Editing a minibinder against Saccharomyces meiotic nuclear division protein 1

Target sequence: MIVKELVQQMIDEDGVISVEKCGNINIYWCFKNQTLQTLYDSSEKLKKQIQETESDIAISKRELEKTLETGRRKKFTVGQKSYSRDVLIEKRKKVQEEIKKKSTSLQKIESIRWDGAKIQENKQRVHLKKGQLEKITDNIEILVDYLYKKFFLQPEQIRKEFGIPEEFEELTDI

Starting binder sequence: PEEIREIIEAFIEQLEQRMEILEELFKEAMIMIKEELSSDDVDEDEREELLKMKKRLKRAFRDAMEDFREVIRELREILED

A model of the two together, with the target as the first chain:
Amino acid sequence: MIVKELVQQMIDEDGVISVEKCGNINIYWCFKNQTLQTLYDSSEKLKKQIQETESDIAISKRELEKTLETGRRKKFTVGQKSYSRDVLIEKRKKVQEEIKKKSTSLQKIESIRWDGAKIQENKQRVHLKKGQLEKITDNIEILVDYLYKKFFLQPEQIRKEFGIPEEFEELTDI
Amino acid sequence: PEEIREIIEAFIEQLEQRMEILEELFKEAMIMIKEELSSDDVDEDEREELLKMKKRLKRAFRDAMEDFREVIRELREILED
């Protein structure tokens, strides 16, 4: 009685189970039921992260311009020593090399992040397909029950003849 | 990534095995319905109900098998990536 109400709710709300009336017995078929709504939130989160990164880049460019102007003004006061200029130029080259190294590392991290997002997407697709595989075992049990109720074939004999275990092996989760 | 590939291959193998079991069960159900329709004890009302059930069961089985074949195709597409 409670099982019938649960199955009817799954038919009405989710479209998970299809009902076929066969004489005095209803046959419930499991079909895939998939919506893409759950992925919308992930897309919005990524868009927000991109906007934040672009803002950080703009702030860094503004600070760099300010630092260059300030460094130019202070060159006047120390007796026109080219040594000060050479030290600043050498420090700038070192900072630029560090920026290149960090930029290369950032590109590497972005490539790994993109590959990780692909892996996560594929894991989600496989997880949904695992649910569809479980529906086929439900269909097998429904047919076994139909043969028993309509034609009085003993379920134990049906399972032995067709190689149907009492419980199918559970599928590995990703 | 290699572990994911092995899991997908196991899914495909298990899905194909269970589809074969479902197909054999469906064939047995069709045989039983055909034999009941040939019986002299079946009146017209029972005959009509059995024919409707045969038609509905065939449709449901065909639709289910098409869905499961699509799942296999999609799993194999993931393997080719």
């Amino acid at each position: 009685m409670i099982v019938k109400e649960l199955v009817q709710q799954m038919i009405d709300e989710d479209g998970v189970i299809s009902v076929e009336k066969c004489g005095n017995i209803n046959i419930y078929w499991c079909f895939k039921n998939q919506t893409l709504q759950t992925l919308y939130d992930s897309s919005e989160k990524l868009k927000k992260q991109i906007q934040e990164t672009e803002s950080d880049i703009a702030i860094s460019k503004r600070e760099l311009e300010k630092t260059l102007e300030t460094g130019r003004r202070k060159k006047f006061t120390v007796g026109q020593k080219s040594y000060s200029r050479d030290v600043l130029i050498e420090k700038r080259k070192k900072v630029q090399e560090e920026i290149k190294k960090k930029s290369t590392s950032l590109q590497k991290i972005e490539s790994i992040r993109w590959d990780g997002a692909k892996i996560q997407e594929n894991k989600q697709r496989v997880h949904l397909k695992k649910g569809q595989l479980e529906k086929i075992t439900d269909n097998i049990e429904i047919l076994v029950d139909y043969l028993y109720k309509k034609f009085f074939l003993q379920p134990e004999q049906i399972r032995k003849e067709f190689g149907i275990p009492e419980e199918f092996e559970e599928l590995t989760d990703i | 990534p290699e572990e994911i590939r092995e899991i997908i291959e196991a899914f495909i193998e298990q899905l194909e095995q269970r589809m074969e079991i479902l197909e054999e069960l469906f064939k047995e159900a069709m045989i039983m319905i055909k034999e009941e329709l040939s019986s002299d004890d079946v009146d017209e009302d029972e005959r009509e109900e059995l024919l409707k059930m045969k038609k509905r069961l065939k449709r449901a089985f065909r639709d289910a098998m098409e869905d499961f074949r699509e799942v296999i195709r999609e799993l194999r597409e993931i393997l080719e990536d």

All structures here are computed, and each effect comes from comparing predicted interfaces rather than from measurement.

The first mutant changes the binder's Arg18 to Tyr and Met53 to Phe. Arg18 lies against the target's Ile136 and Phe168 and hydrogen-bonds to its Glu169 backbone, while Met53 touches its Tyr146. Predicted affinity decreases, so the starting design remains the template. The mutant cannot be placed reliably, which leaves the cause open.

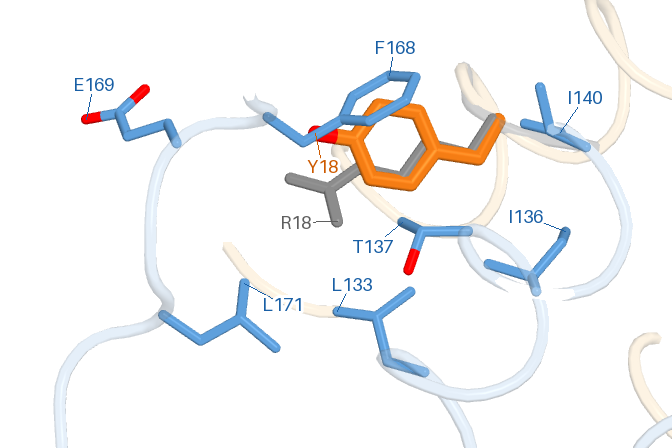
Arg18 to Tyr, overlaid on the template's pose, with the old side chain gray, the new one orange and target residues, including Ile136, Phe168 and Glu169, blue. Dashes in these pictures mark polar contacts in a single prediction; a bond that most other predictions lack is treated as absent in the text.

Next come Gln14 to Ser, Leu25 to Val, Phe26 to Leu and Glu74 to Arg. On the target, Gln14 touches Leu171, Leu25 sits among Ile140, Leu143, Val144, Phe162 and Ile164, Phe26 grazes Leu143, and Glu74 forms a salt bridge with Lys129. Predicted affinity decreases sharply and the edits are dropped. The binding geometry is uncertain, but Val may underfill the hydrophobic pocket, and Arg would face a like charge.

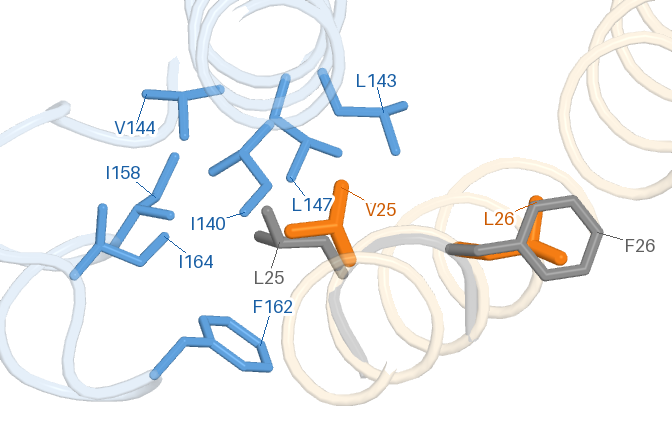
Leu25 to Val and Phe26 to Leu, overlaid on the template's pose near target Ile140, Leu143 and Phe162.

Ile4 to Leu alters a residue early in the first helix that rests on the target's Lys123. Predicted affinity increases, and this mutant becomes the template. Leu keeps that contact, while binder Pro1 gains target Ile119, Phe11 gains Lys129, and Leu15 trades Ile136 for Gln132. The different branching may let the helix settle better.

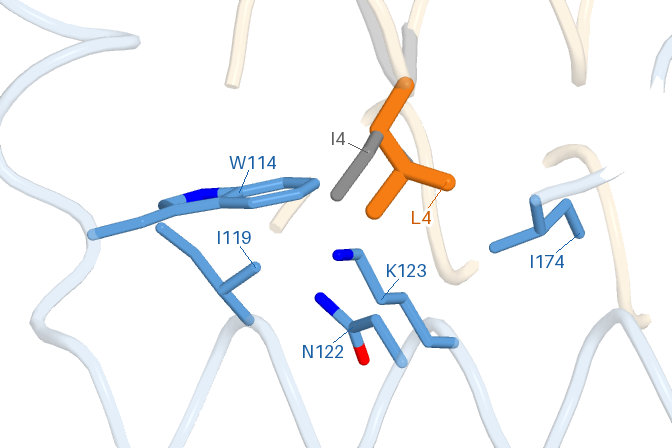
Ile4 to Leu near target Ile119 and Lys123, with the old binder overlaid on the new pose.

Ala29 to Trp enlarges a residue that only brushes the target's Leu147. The result is a large decrease in predicted affinity, and Ala stays. Trp reaches target Leu143, Tyr146 and Leu147, but binder Ile33 and Glu36 lose Phe151, and Leu15 loses Gln132. The bulky ring probably props the helix away from the target.

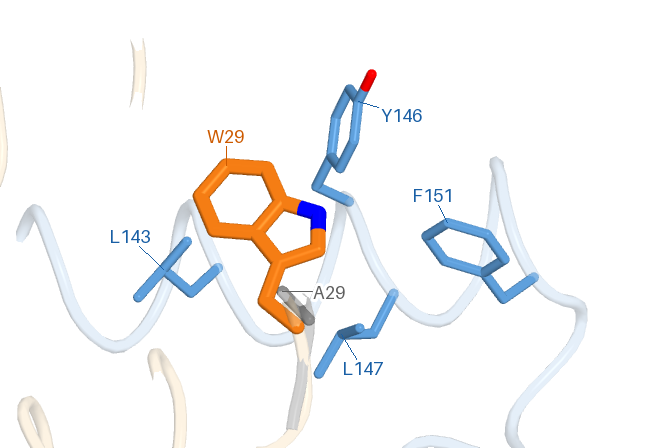
Ala29 to Trp beside target Leu143, Tyr146, Leu147 and Phe151.

Ile21 to Gln is paired with Ile31 to Arg. Ile21 nestles against the target's Ile140, Ile164 and Phe168, while Ile31 has no lasting partner. Predicted affinity decreases, leaving the template as it is. Gln hydrogen-bonds to the target's Gly163 backbone but gives up Ile140 and Phe168, and Arg31 makes no steady contact. The new bond probably fails to repay the lost hydrophobic packing.

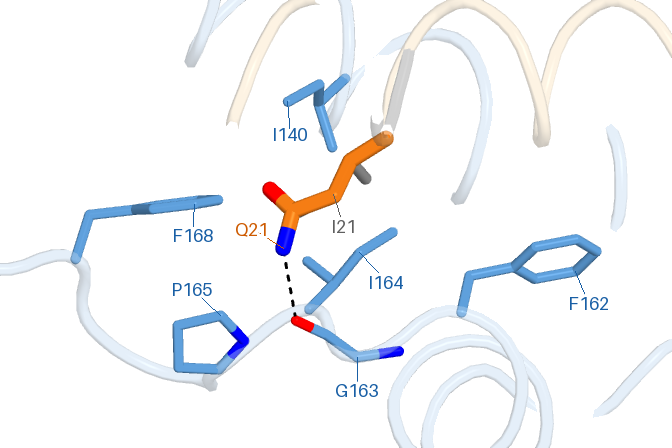
Ile21 to Gln near target Ile140, Gly163, Ile164 and Phe168.

Val71 to Gln changes a second-helix residue touching the target's Lys129 and Gln132. Predicted affinity holds about level, and Val is retained. Gln keeps Gln132 and hydrogen-bonds to Lys129, so these polar neighbours seem to accept either kind of side chain.

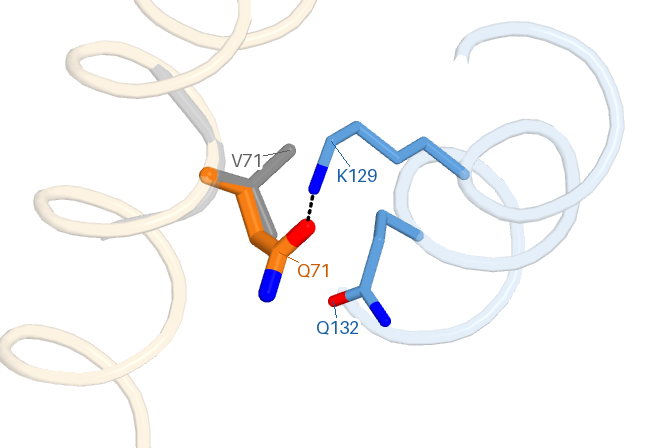
Val71 to Gln beside target Lys129 and Gln132.

Glu24 to Asn and Glu28 to Leu replace acidic residues that both lie on the target's Phe162. With this pair, predicted affinity increases, and both edits enter the template. Each still touches Phe162, Leu28 adds target Leu147, and binder Leu4 and Ile78 gain Asn122 and Trp114 respectively. Uncharged side chains plausibly suit this hydrophobic patch better, though the credit cannot be divided.

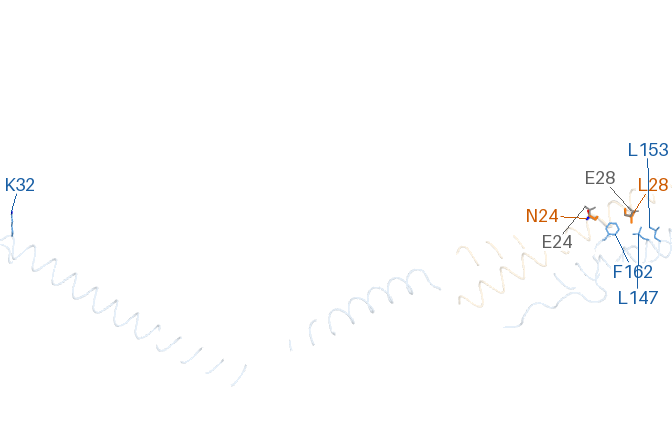
Glu28 to Leu and Glu24 to Asn near target Leu147, Leu153 and Phe162.

The next mutant has Arg5 to Ile and Leu22 to Val. Arg5 touches the target's Trp114, and Leu22 its Asn139 and Ile140. Predicted affinity decreases, and neither edit is kept. Ile5 retains Trp114, Val22 swaps Asn139 for Ile136, and binder Leu4 and Ile7 lose target Ile174. Both new residues branch close to the backbone, which may fit the helix less well.

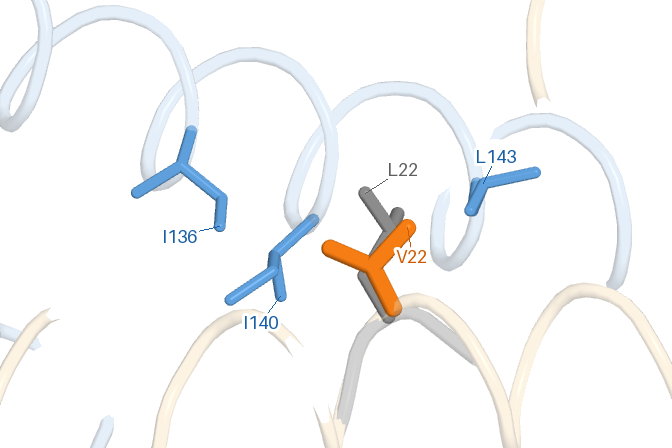
Leu22 to Val near target Ile136, Ile140 and Leu143, with the old binder overlaid on the new pose.

Arg5 to Lys, Ile8 to Val, Leu25 to Met and Ile78 to Met come together. On the target, Arg5 meets Trp114, Ile8 meets Val126, Leu25 fills the pocket by Ile140, and Ile78 touches Trp114, Asn122 and Arg125. A steep decrease in predicted affinity follows, and the template stands. Lys5 keeps its partner, but Val8 hardly reaches Val126, Met25 loses Ile140, and Met78 trades Trp114 for Val126. Small packing losses probably add up.

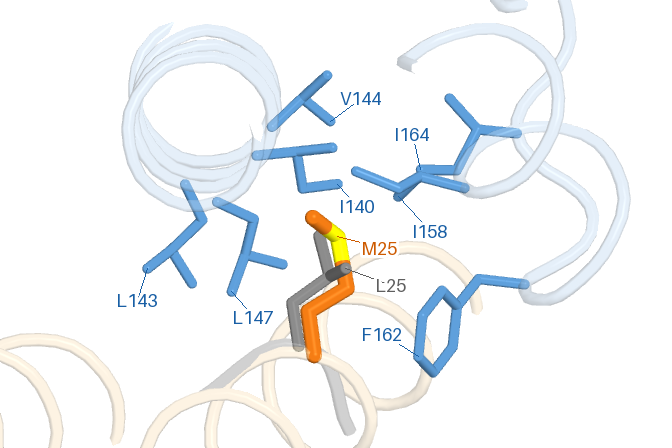
Leu25 to Met among target Ile140, Leu143, Val144, Phe162 and Ile164.

Another mutant combines Ala10 to Arg, Glu13 to Arg, Ala64 to Ser and Asp81 to Ser. Ala10 skims the target's Leu171 and Ala64 its Asn139, Glu13 has no steady partner, and Asp81 forms a salt bridge with target Lys118. Predicted affinity increases, making this the new template. Arg10 lies on Leu171 and pairs with target Asp173, Ser64 hydrogen-bonds to Asn139, and Ser81 exchanges the salt bridge for a backbone hydrogen bond to target Trp114. Arg13 stays free. The new polar pairings may help, as may positive charge near the target's acidic tail, but no edit is isolated.

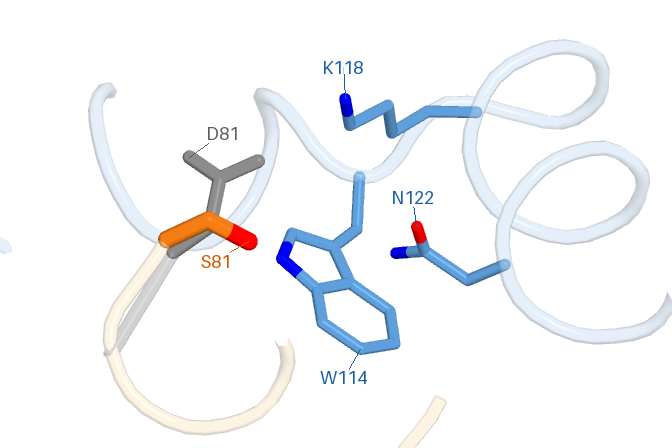
Asp81 to Ser near target Trp114, Lys118 and Asn122, with the old binder overlaid on the new pose.

Val71 to Ile slightly enlarges the residue beside the target's Lys129 and Gln132. Predicted affinity is essentially unchanged, so Val stays. Ile has the same partners, suggesting that the extra carbon finds little to fill.

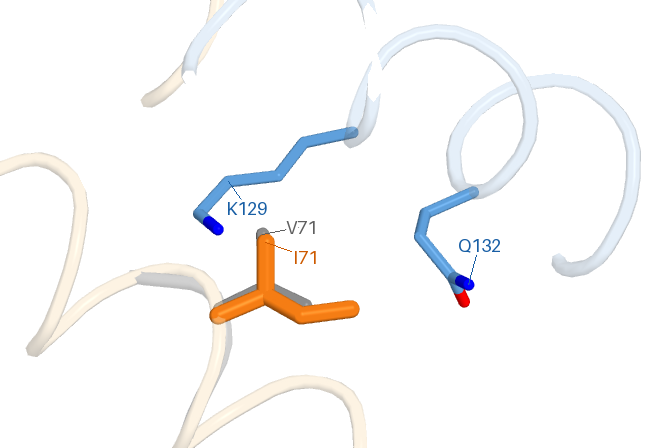
Val71 to Ile beside target Lys129 and Gln132.

Phe11 to Ile, Ile21 to Asn, Asn24 to Lys and Leu28 to Met all fall on the first helix. On the target, Phe11 spans Val126, Lys129, Lys130, Leu133 and Leu171, Ile21 covers Ile140, Ile164 and Phe168, and the other two share Phe162. Here predicted affinity decreases, and the mutant is set aside. Ile11 keeps only Leu133 and Leu171, and Asn21 only Ile164, while Lys24 and Met28 preserve their contacts. Thinner packing at 11 and 21 is the likely cost.

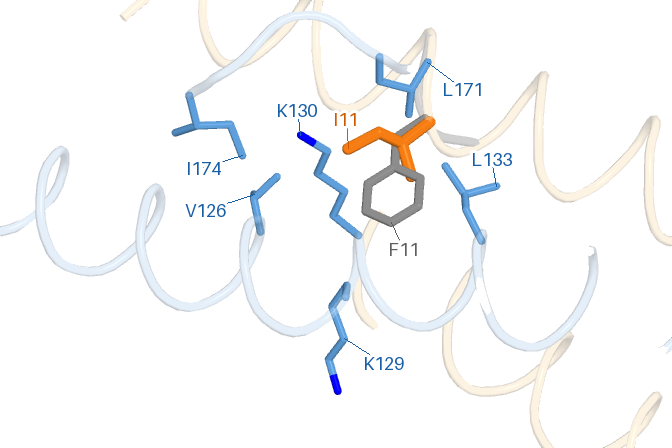
Phe11 to Ile near target Val126, Lys129, Lys130, Leu133 and Leu171.

Glu77 to Ala trims a second-helix residue with no stable target contact. Predicted affinity barely moves, and the template keeps Glu. Ala makes no contact either, consistent with a position outside the interface.

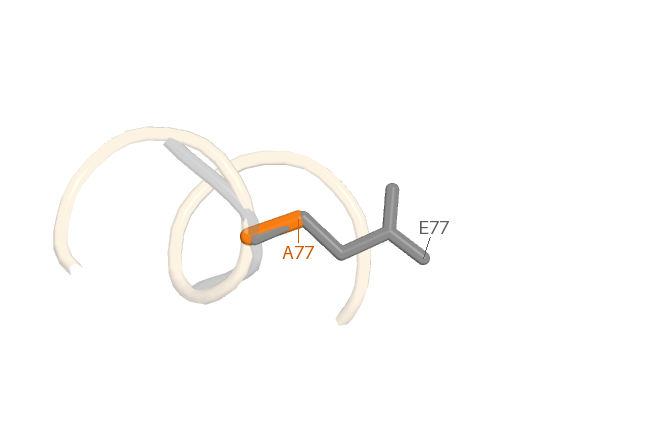
Glu77 to Ala, with no target residue close enough to draw.

Arg18 to Leu comes with Ile31 to Tyr, Leu57 to Trp and Glu74 to Gln. Arg18 now packs against the target's Leu133, Ile136, Ile140 and Phe168 and hydrogen-bonds to its Thr137 and Glu169 backbone. Ile31 is free, Leu57 touches target Tyr146, and Glu74 pairs with Lys129. Predicted affinity decreases, and the edits are discarded. Leu18 loses the hydrogen bonds, Gln74 reduces the salt bridge to a hydrogen bond, and Tyr31 stays free. These polar losses may outweigh Trp57's added reach to target Ile142 and Leu143.

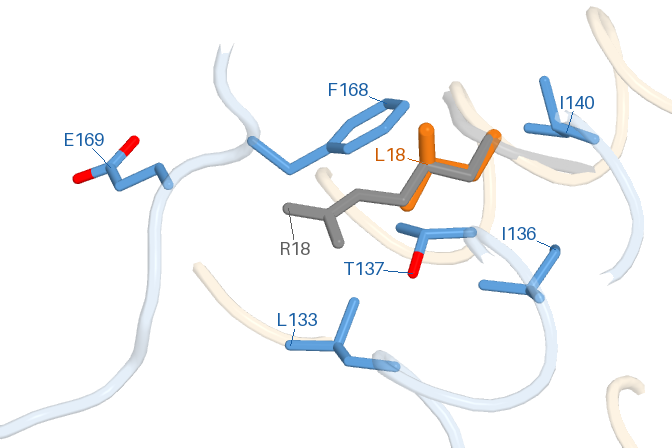
Arg18 to Leu near target Ile136, Thr137, Phe168 and Glu169.

Ile21 to Phe and Asp67 to Gly alter the residue on the target's Ile140, Ile164 and Phe168 and one that grazes its Lys135. There is no clear change in predicted affinity, and the template is retained. Phe keeps those partners and adds target Gly163 and Pro165, while Gly67 has none and binder Ser64 loses its bond to Asn139. Position 21 seems to tolerate a larger hydrophobic group, though a gain and a loss could be cancelling.

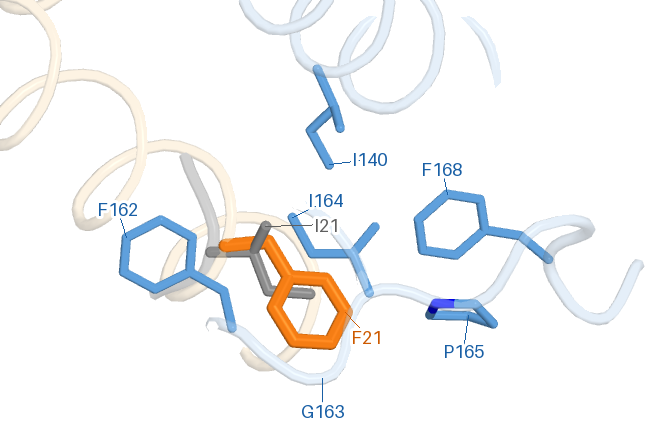
Ile21 to Phe near target Ile140, Ile164, Pro165 and Phe168.

Phe11 to Tyr, Gln14 to Leu, Leu28 to Asn and Val71 to Ile follow. On the target, Phe11 stretches from Val126 to Leu171, Gln14 skims Leu133, Glu169 and Leu171, Leu28 touches Leu147 and Phe162, and Val71 meets Lys129 and Gln132. This set decreases predicted affinity and is not carried forward. Tyr11 hydrogen-bonds to the target backbone at Lys129 and Lys130 but loses Val126, Leu14 settles on Leu133 and Glu169, and Asn28 loses Leu147. Ile71 was neutral alone, so added polarity at 11 or 28 is a likelier cause.

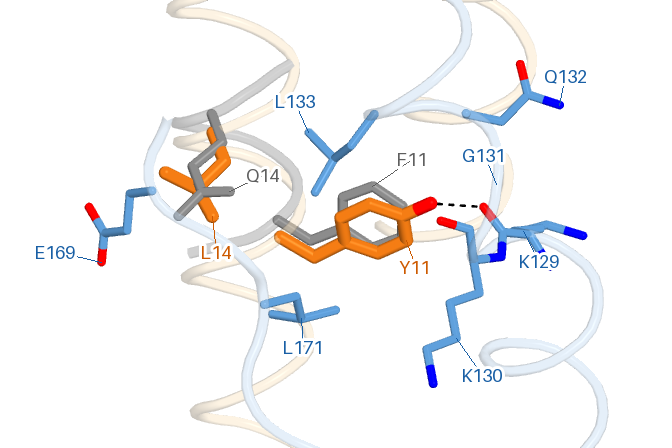
Phe11 to Tyr and Gln14 to Leu near target Lys129, Lys130, Leu133 and Glu169.

Ile7 to Phe joins Arg18 to Lys, Asn24 to Gln and Leu28 to Phe. Ile7 touches the target's Asp173 and Ile174, Arg18 bonds to its Thr137 and Glu169, and Asn24 and Leu28 rest on its Phe162. Predicted affinity stays about the same, as does the template. Phe7 touches target Val126, Leu171 and Ile174, Lys18 keeps the Thr137 bond but not the Glu169 one, Gln24 stays on Phe162, and Phe28 adds Leu153. The added aromatic packing may offset what Lys gives up.

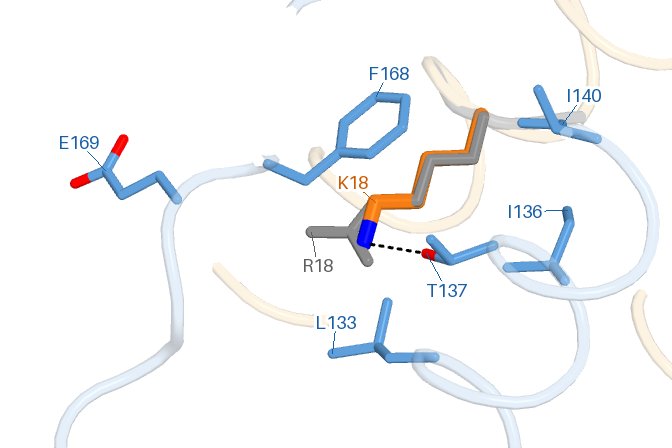
Arg18 to Lys near target Ile136, Thr137, Phe168 and Glu169.

The best design carries Ile4 to Leu, Ala10 to Arg, Glu13 to Arg, Glu24 to Asn, Glu28 to Leu, Ala64 to Ser and Asp81 to Ser. Its interface is confidently modelled, and its predicted affinity is far above that of the start.

Best binder sequence: PEELREIIERFIRQLEQRMEILENLFKLAMIMIKEELSSDDVDEDEREELLKMKKRLKRAFRDSMEDFREVIRELREILES

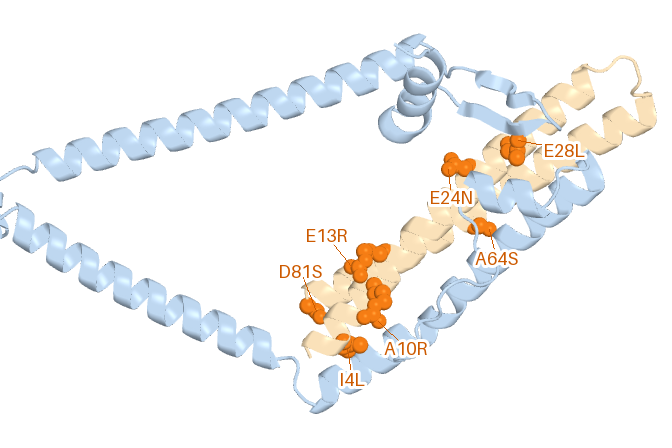
The whole final complex, with the target pale blue, the binder pale orange and side chains that differ from the start as orange spheres.

Against this target, the predictions favor a hydrophobic stripe along the binder's first helix: Leu4 by target Lys123, Phe11 across Val126 and Leu133, Ile or Phe at 21 on Ile140 and Phe168, Leu25 between Leu143 and Phe162, and Leu or Phe at 28 by Leu147. Position 18 appears to need a long basic side chain that can both pack and hydrogen-bond to target Thr137. Around the stripe, the favored design pairs binder Arg10 with target Asp173, Ser64 with Asn139 and Glu74 with Lys129, while positions 71 and 77 look tolerant.

The predictions argue most directly against a bulky ring at binder position 29. Less directly, since these edits came in groups, they disfavor polar residues at 21, acids facing target Phe162, and reshaping Phe11 or Leu25.